The target is an HPt domain-containing protein from Mesorhizobium.

Target sequence: MDVAQDALDKLLDLIGGDQDSLAELIESFLEESTLLVEQMRRAAESGDRSGLGRAAHTLKSSARDFGANQLSALCAAMEQSCRASMPGGAATEVELIADACDRVSGDLSSRLADLKRGGQPNEHRIGDTTT

Starting nanobody (VHH), numbered sequentially along the chain: QVQLVETGGGLVQAGGSLRLSCVASGGTFDDQIAGWFRQAPGKERDFVAGIVSPAGYIYYQDSVKGRFTISRDNAKNTVYLQMNSLKPEDTAVYYCKALVSPYDDDDDDDDVWGRGTLVTVSS

Co-folded model of the target and the binder:
Amino acid sequence: MDVAQDALDKLLDLIGGDQDSLAELIESFLEESTLLVEQMRRAAESGDRSGLGRAAHTLKSSARDFGANQLSALCAAMEQSCRASMPGGAATEVELIADACDRVSGDLSSRLADLKRGGQPNEHRIGDTTT
Amino acid sequence: QVQLVETGGGLVQAGGSLRLSCVASGGTFDDQIAGWFRQAPGKERDFVAGIVSPAGYIYYQDSVKGRFTISRDNAKNTVYLQMNSLKPEDTAVYYCKALVSPYDDDDDDDDVWGRGTLVTVSS
Repeated sequence: MDVAQDALDKLLDLIGGDQDSLAELIESFLEESTLLVEQMRRAAESGDRSGLGRAAHTLKSSARDFGANQLSALCAAMEQSCRASMPGGAATEVELIADACDRVSGDLSSRLADLKRGGQPNEHRIGDTTT
Repeated sequence: QVQLVETGGGLVQAGGSLRLSCVASGGTFDDQIAGWFRQAPGKERDFVAGIVSPAGYIYYQDSVKGRFTISRDNAKNTVYLQMNSLKPEDTAVYYCKALVSPYDDDDDDDDVWGRGTLVTVSS
């Protein structure tokens, strides 16, 4: 349940129905999310509160665009915690974010493979991809 | 709760320009995906333009490319559509659609449609 069932259909609509563009967005997310998690790790290790909060904010927004609601919620909690002070459990929370990000990346990689095979979503919804 | 309100529509001569605004209330765009759609009388709603992520990936329907520009100003919580070189076939109700981050902690993360603003282009 890491990527909402209808999220890619909604995203596809907002980019004009171009499946090649959707594939490019997925590829960009897979790369960006890896970089953002590494940025969070470095910020947590160095005590960089504002850097941790900014990276969490960016991943929150990107995850939401793909319907990765649990990942987005974890990032939102991290962002909020960083407003008050450096969270004492930052390294632990970053690893929870990393684990959720790995699951989302697995889901999106599977969908990317389907797009490259010329797979076609149903007119109303993507097929059964429930968790 | 979260609402999108479009403004800036109206009557304009062919060749003219209009700028549409979509303002969010009850939430923030926060670099979320947003787009513009239009519905001509008797037609289905069609994609016009979309803007994705902080990197600003931008997509346009072929018929508006080079004439329309989508943009976003997060400080004003607003998404824009600048429409230049308007043609009578651009006549439609224009709708904003976006995924908006609610100010409320409730997990209401579906995308939202605006009410629409009418654009009429006279020859």

All structures and binding outcomes here are computed predictions, not measurements.

## Round 1: Y57R

The binder's Tyr57, in CDR2, rests on target Leu25 and hydrogen-bonds to Ser28. Swapping it for arginine is predicted to boost binding, and this variant becomes the incumbent. Arg57 keeps the Ser28 bond but not the Leu25 contact. Its positive charge may suit the target's nearby Glu24, although no salt bridge appears at this stage.

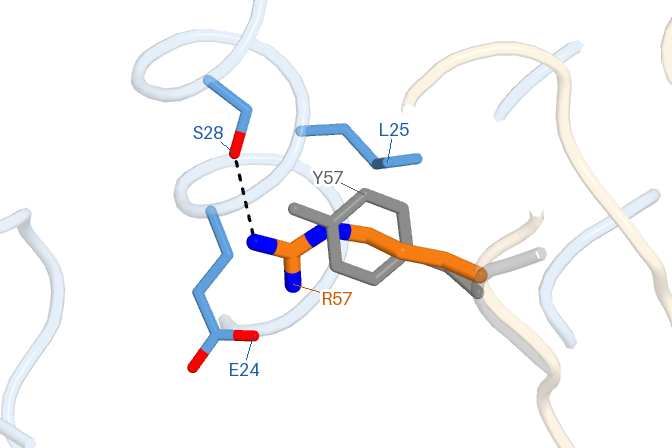
Y57R, with the old side chain in gray, the new one in orange, and target Glu24, Leu25 and Ser28 in blue. Each close-up shows one of several predicted models, with close polar atoms joined by dashes; a bond that most other predictions lack is treated as absent in the text.

## Round 2: I33P

In CDR1, Ile33 contacts target Leu11, Leu14 and Asp65, and its backbone hydrogen-bonds to Asp65. Proline is predicted to be harmless but no improvement, so the incumbent stays. Pro33 touches only Leu11 and Asp65, without the backbone bond. Binder Asp30 and Gln32 lose polar links to the target's Lys60 and Ser61 patch, while binder Val52 gains contact with target Leu11, which may compensate.

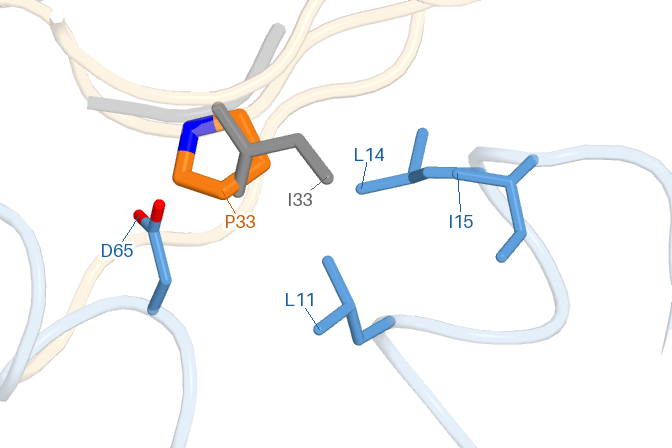
I33P with target Leu11, Leu14, Ile15 and Asp65.

## Round 3: Y59D

Tyr59 of CDR2 lies against target Ile15 and Ser21. With aspartate there, predicted affinity is far lower, and the swap is dropped. The binder can no longer be placed reliably. A short, charged side chain is probably a poor substitute for a ring covering nonpolar Ile15.

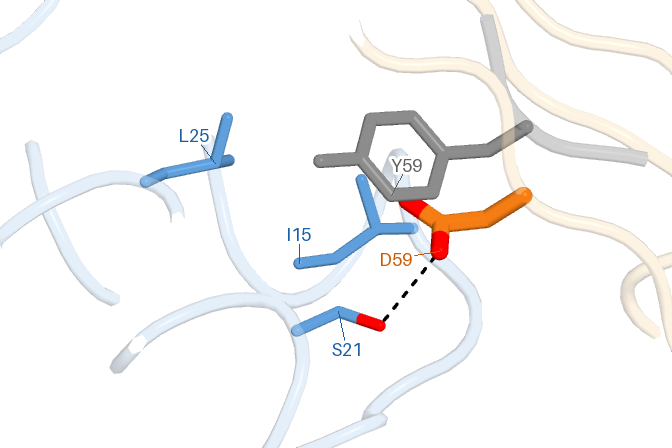
Y59D with target Ile15, Ser21 and Leu25.

## Round 4: Y59V

Valine next replaces the binder's Tyr59 beside target Ile15 and Ser21. Predicted affinity decreases sharply, so tyrosine remains. No dependable binding arrangement emerges. Nonpolar character alone seems insufficient, perhaps because valine lacks the ring's reach.

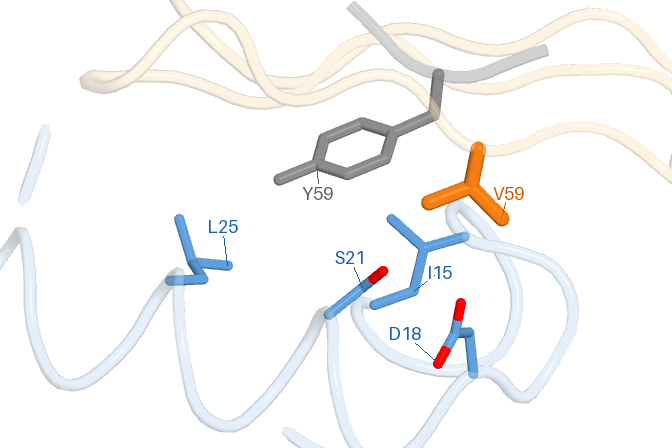
Y59V near target Ile15, Asp18, Ser21 and Leu25.

## Round 5: Y59K

This swap puts a long, positive lysine where binder Tyr59 meets target Ile15 and Ser21. It is predicted to diminish binding and is not kept. Lys59 forms a salt bridge with target Asp18 instead, and the binder shifts, losing hydrogen bonds from its Gln32 to target Ser61 and from its Ser53 to target Asp65. The new charge pair apparently cannot repay these losses.

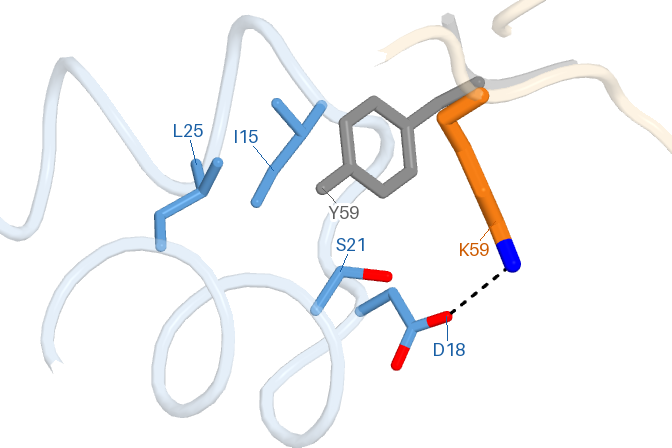
Y59K alongside target Ile15, Asp18, Ser21 and Leu25.

## Round 6: D30T

Asp30 in CDR1 forms a salt bridge with target Lys60 and a backbone hydrogen bond to Ser61. Threonine is predicted to be very harmful, leaving the incumbent in place. The modelled complex is too uncertain to show contacts, but a neutral side chain cannot keep the salt bridge, a likely cause.

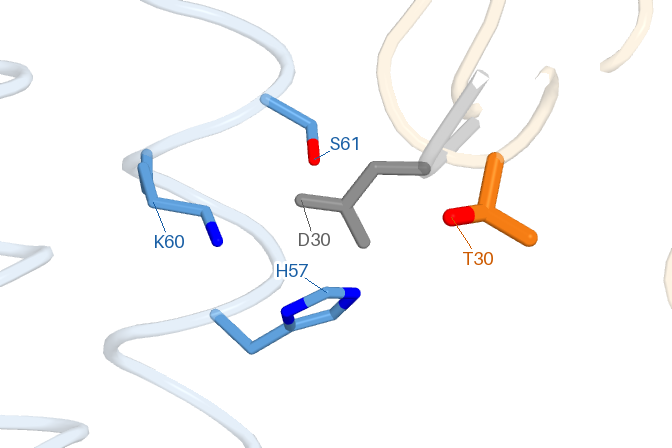
D30T with target His57, Lys60 and Ser61.

## Round 7: D107I

The binder's Asp107, in CDR3, has no consistent contact with the target. Predicted affinity is essentially unchanged with isoleucine, and the swap is not adopted. Ile107 finds no lasting partner either, which suggests that this position contributes little to the interface.

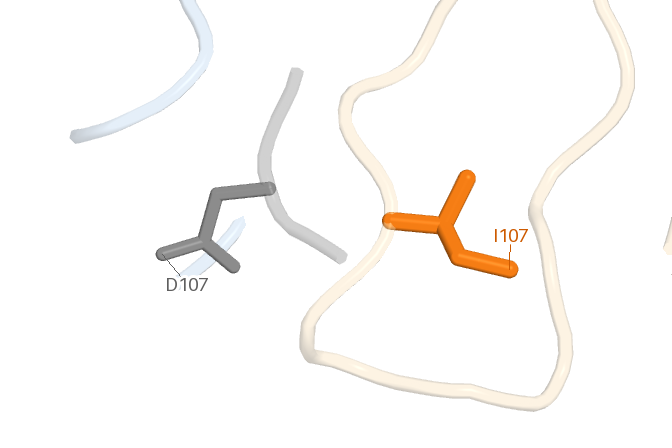
D107I, with the old binder laid onto the new pose and no target residue close enough to draw.

## Round 8: D30Y

Tyrosine takes the place of binder Asp30, the partner of target Lys60 and Ser61. Predicted affinity decreases steeply, and aspartate stays. The variant has no trustworthy placement on the target. Since small and large neutral residues both fare badly, the missing negative charge is the simplest explanation.

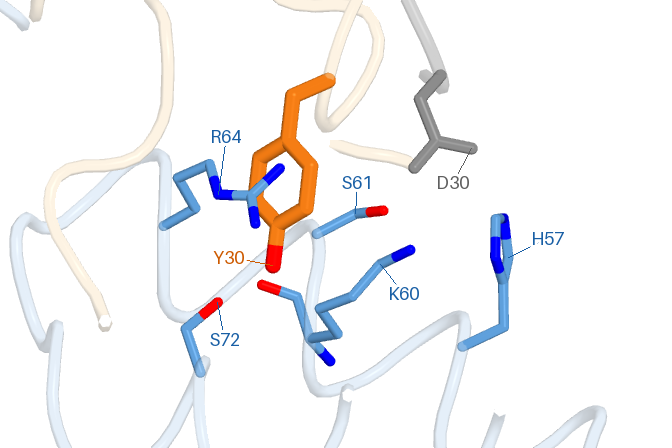
D30Y laid onto the earlier design's pose, with target His57, Lys60, Ser61, Arg64 and Ser72.

## Round 9: Y59Q

Glutamine offers a neutral, polar side chain where binder Tyr59 contacts target Ile15 and Ser21. The swap is predicted to diminish binding greatly and is discarded. How this variant would sit is unresolved. All four replacements remove the aromatic ring, suggesting that its broad surface against Ile15 is what matters.

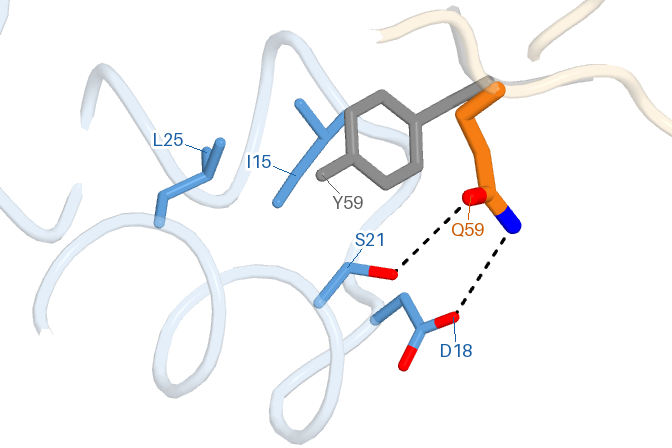
Y59Q with target Ile15, Asp18, Ser21 and Leu25.

## Round 10: S53I

Ser53 in CDR2 hydrogen-bonds to target Asp65 through both its backbone and its side chain. Isoleucine gives far lower predicted affinity, so the incumbent stands. No reliable complex is obtained. The swap removes a hydroxyl and probably forces nonpolar bulk into a tight, polar spot.

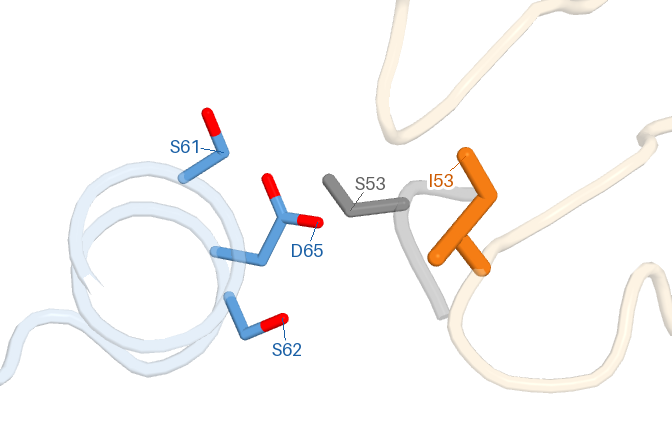
S53I beside target Ser61, Ser62 and Asp65.

## Round 11: P54V

The neighboring CDR2 residue, Pro54, only grazes target Glu32 and Ser62. With valine, predicted affinity increases greatly, and the new incumbent carries Y57R/P54V.

Val54 nestles against target Leu25, Ser28, Phe29 and Ser62. Binder Ser53 gains hydrogen bonds to the backbone and side chain of target Ser62, while binder Gln32 trades its hydrogen bond to target Ser61 for a packing contact. Valine likely fills a partly hydrophobic patch that proline leaves uncovered, and removing proline's backbone constraint may also let the loop settle.

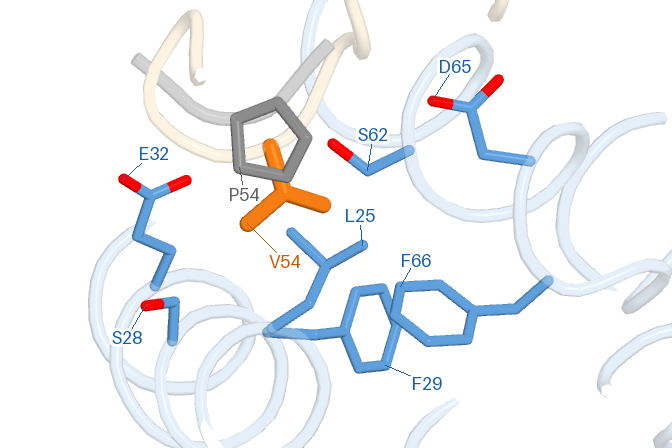
P54V with target Leu25, Ser28, Phe29, Glu32, Ser62, Asp65 and Phe66.

## Round 12: G50D

Gly50 of CDR2 makes only marginal contact with target Leu14. Aspartate here is predicted to be highly harmful, and glycine is retained. The binder's position becomes uncertain. There may be little room for a side chain, and a charge would be poorly suited to the leucine's surface.

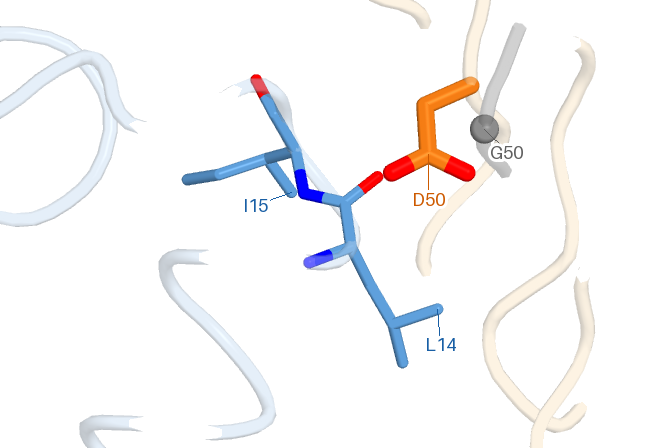
G50D near target Leu14 and Ile15.

## Round 13: V52I

The binder's Val52, in CDR2, leans on target Leu25, and isoleucine lengthens it by one carbon. Predicted affinity is much lower, so the swap is rejected. Ile52 reaches target Leu11 and Ile15 as well as Leu25. However, binder Ser53 loses its bonds to target Ser62, and binder Gln32 leaves target Ser61, while binder Ser53 and Val54 gain hydrogen bonds to target Asp65. The extra bulk may push the loop out of a better fit despite the added contacts.

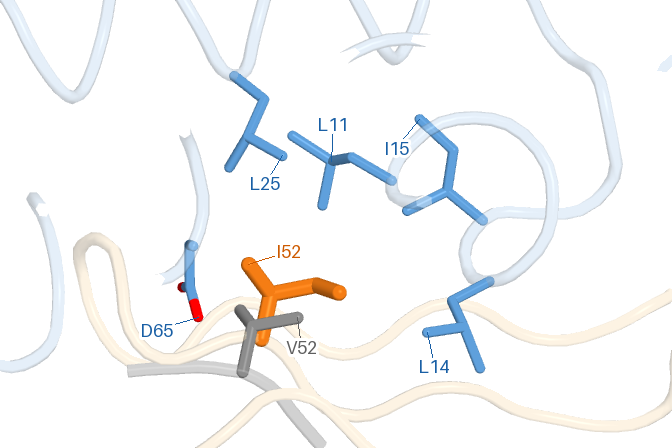
V52I with target Leu11, Leu14, Ile15, Leu25 and Asp65.

## Round 14: I33P

Proline again replaces CDR1 Ile33, now in the Y57R/P54V incumbent, where isoleucine still touches target Leu11, Leu14 and Asp65 and makes a backbone bond to Asp65. This time the swap is predicted to be helpful, and it joins the incumbent.

Pro33 loses the backbone bond but keeps all those neighbors, including Leu14, which it gives up in round 2. Binder Asp30 gains packing and a salt bridge with target Arg64, and binder Asp31 hydrogen-bonds to target Ser61. In exchange, binder Asp30 and Gln32 release Ser61, and binder Ser53 loses its bond to the backbone of target Ser62. Only P54V separates the two backgrounds, so Val54 may seat the binder in a way that suits a stiffer CDR1.

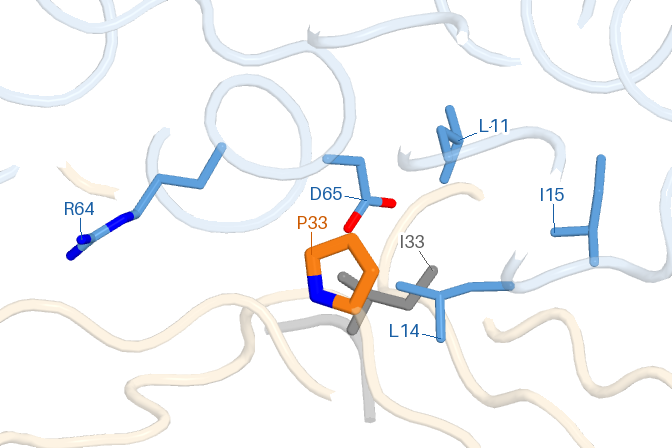
I33P with target Leu11, Leu14, Ile15, Arg64 and Asp65.

## Round 15: G50H

Histidine adds a ring at binder Gly50, which just brushes target Leu14. The swap is predicted to diminish binding severely and is not carried forward. His50 engages Leu14 no better, and Asp111 in CDR3 loses contact with target Lys10. These changes hardly explain so large a drop, though together with G50D it suggests that the position needs glycine's small size or backbone freedom.

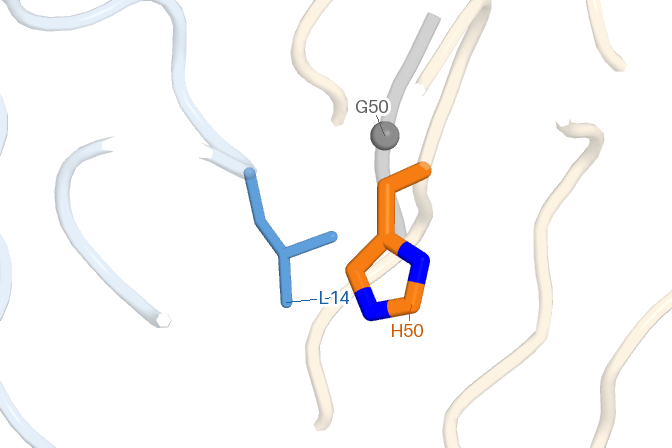
G50H beside target Leu14.

## Round 16: S53G

In the incumbent, CDR2 Ser53 sits against target Ser61 and makes a backbone hydrogen bond to Asp65. Predicted affinity decreases with glycine, so serine stays. Gly53 only skims Asp65. Binder Val52 gains target Leu11 and Ile15, but binder Asp30 loses packing with target Arg64, Asp31 its bond to target Ser61, and Val54 its contact with target Leu25. Binder Asp111 also approaches the like-charged target Asp13. Glycine probably loosens a loop that serine helps hold in place.

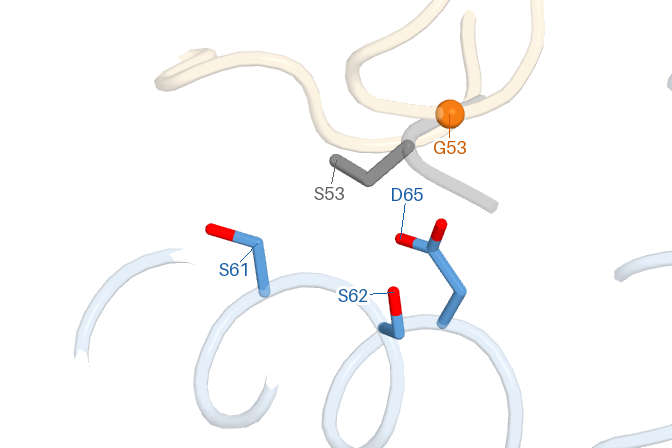
S53G with target Ser61, Ser62 and Asp65.

## The resulting design and what the target favors

The best design is I33P/P54V/Y57R. Its predicted affinity is far higher than that of the starting nanobody, and its interface is modelled with confidence.

Final sequence: QVQLVETGGGLVQAGGSLRLSCVASGGTFDDQPAGWFRQAPGKERDFVAGIVSVAGRIYYQDSVKGRFTISRDNAKNTVYLQMNSLKPEDTAVYYCKALVSPYDDDDDDDDVWGRGTLVTVSS

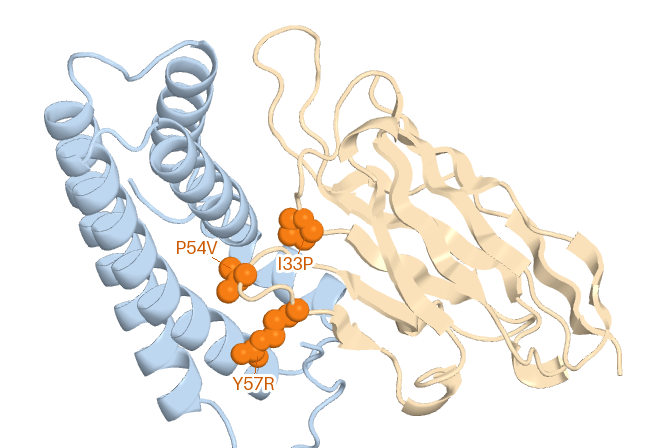
The whole final complex, with the target in pale blue, the binder in pale orange and side chains that differ from the start as orange spheres.

The predictions favor closely fitted nonpolar cover for the target's helices. Binder Val54, the source of the largest gain, meets target Leu25, Phe29 and Phe66, with binder Val52 also on Leu25. Binder Pro33 covers target Leu11 and Leu14, but helps only once Val54 is present. Target Ile15 appears to want an aromatic ring at binder position 59. Framework Phe37 and Phe47 also contact target Leu14, although neither is varied.

Around this core, the predictions favor complementary charges: an acid at binder position 30 for the target's Lys60 and Arg64 patch, and arginine at 57, which in the final model bridges to target Glu24 and hydrogen-bonds to Ser28. Binder Lys97 and Asp110 add untested salt bridges to target Asp13 and Lys10, respectively. Small residues suit the rest of the tested CDR2 positions, with glycine at 50 and polar serine at 53.

The predictions argue against neutralizing binder Asp30, removing the Tyr59 ring, adding bulk at positions 50, 52 or 53, and trimming Ser53 to glycine. An added contact or salt bridge is not expected to help when it disturbs the fit elsewhere.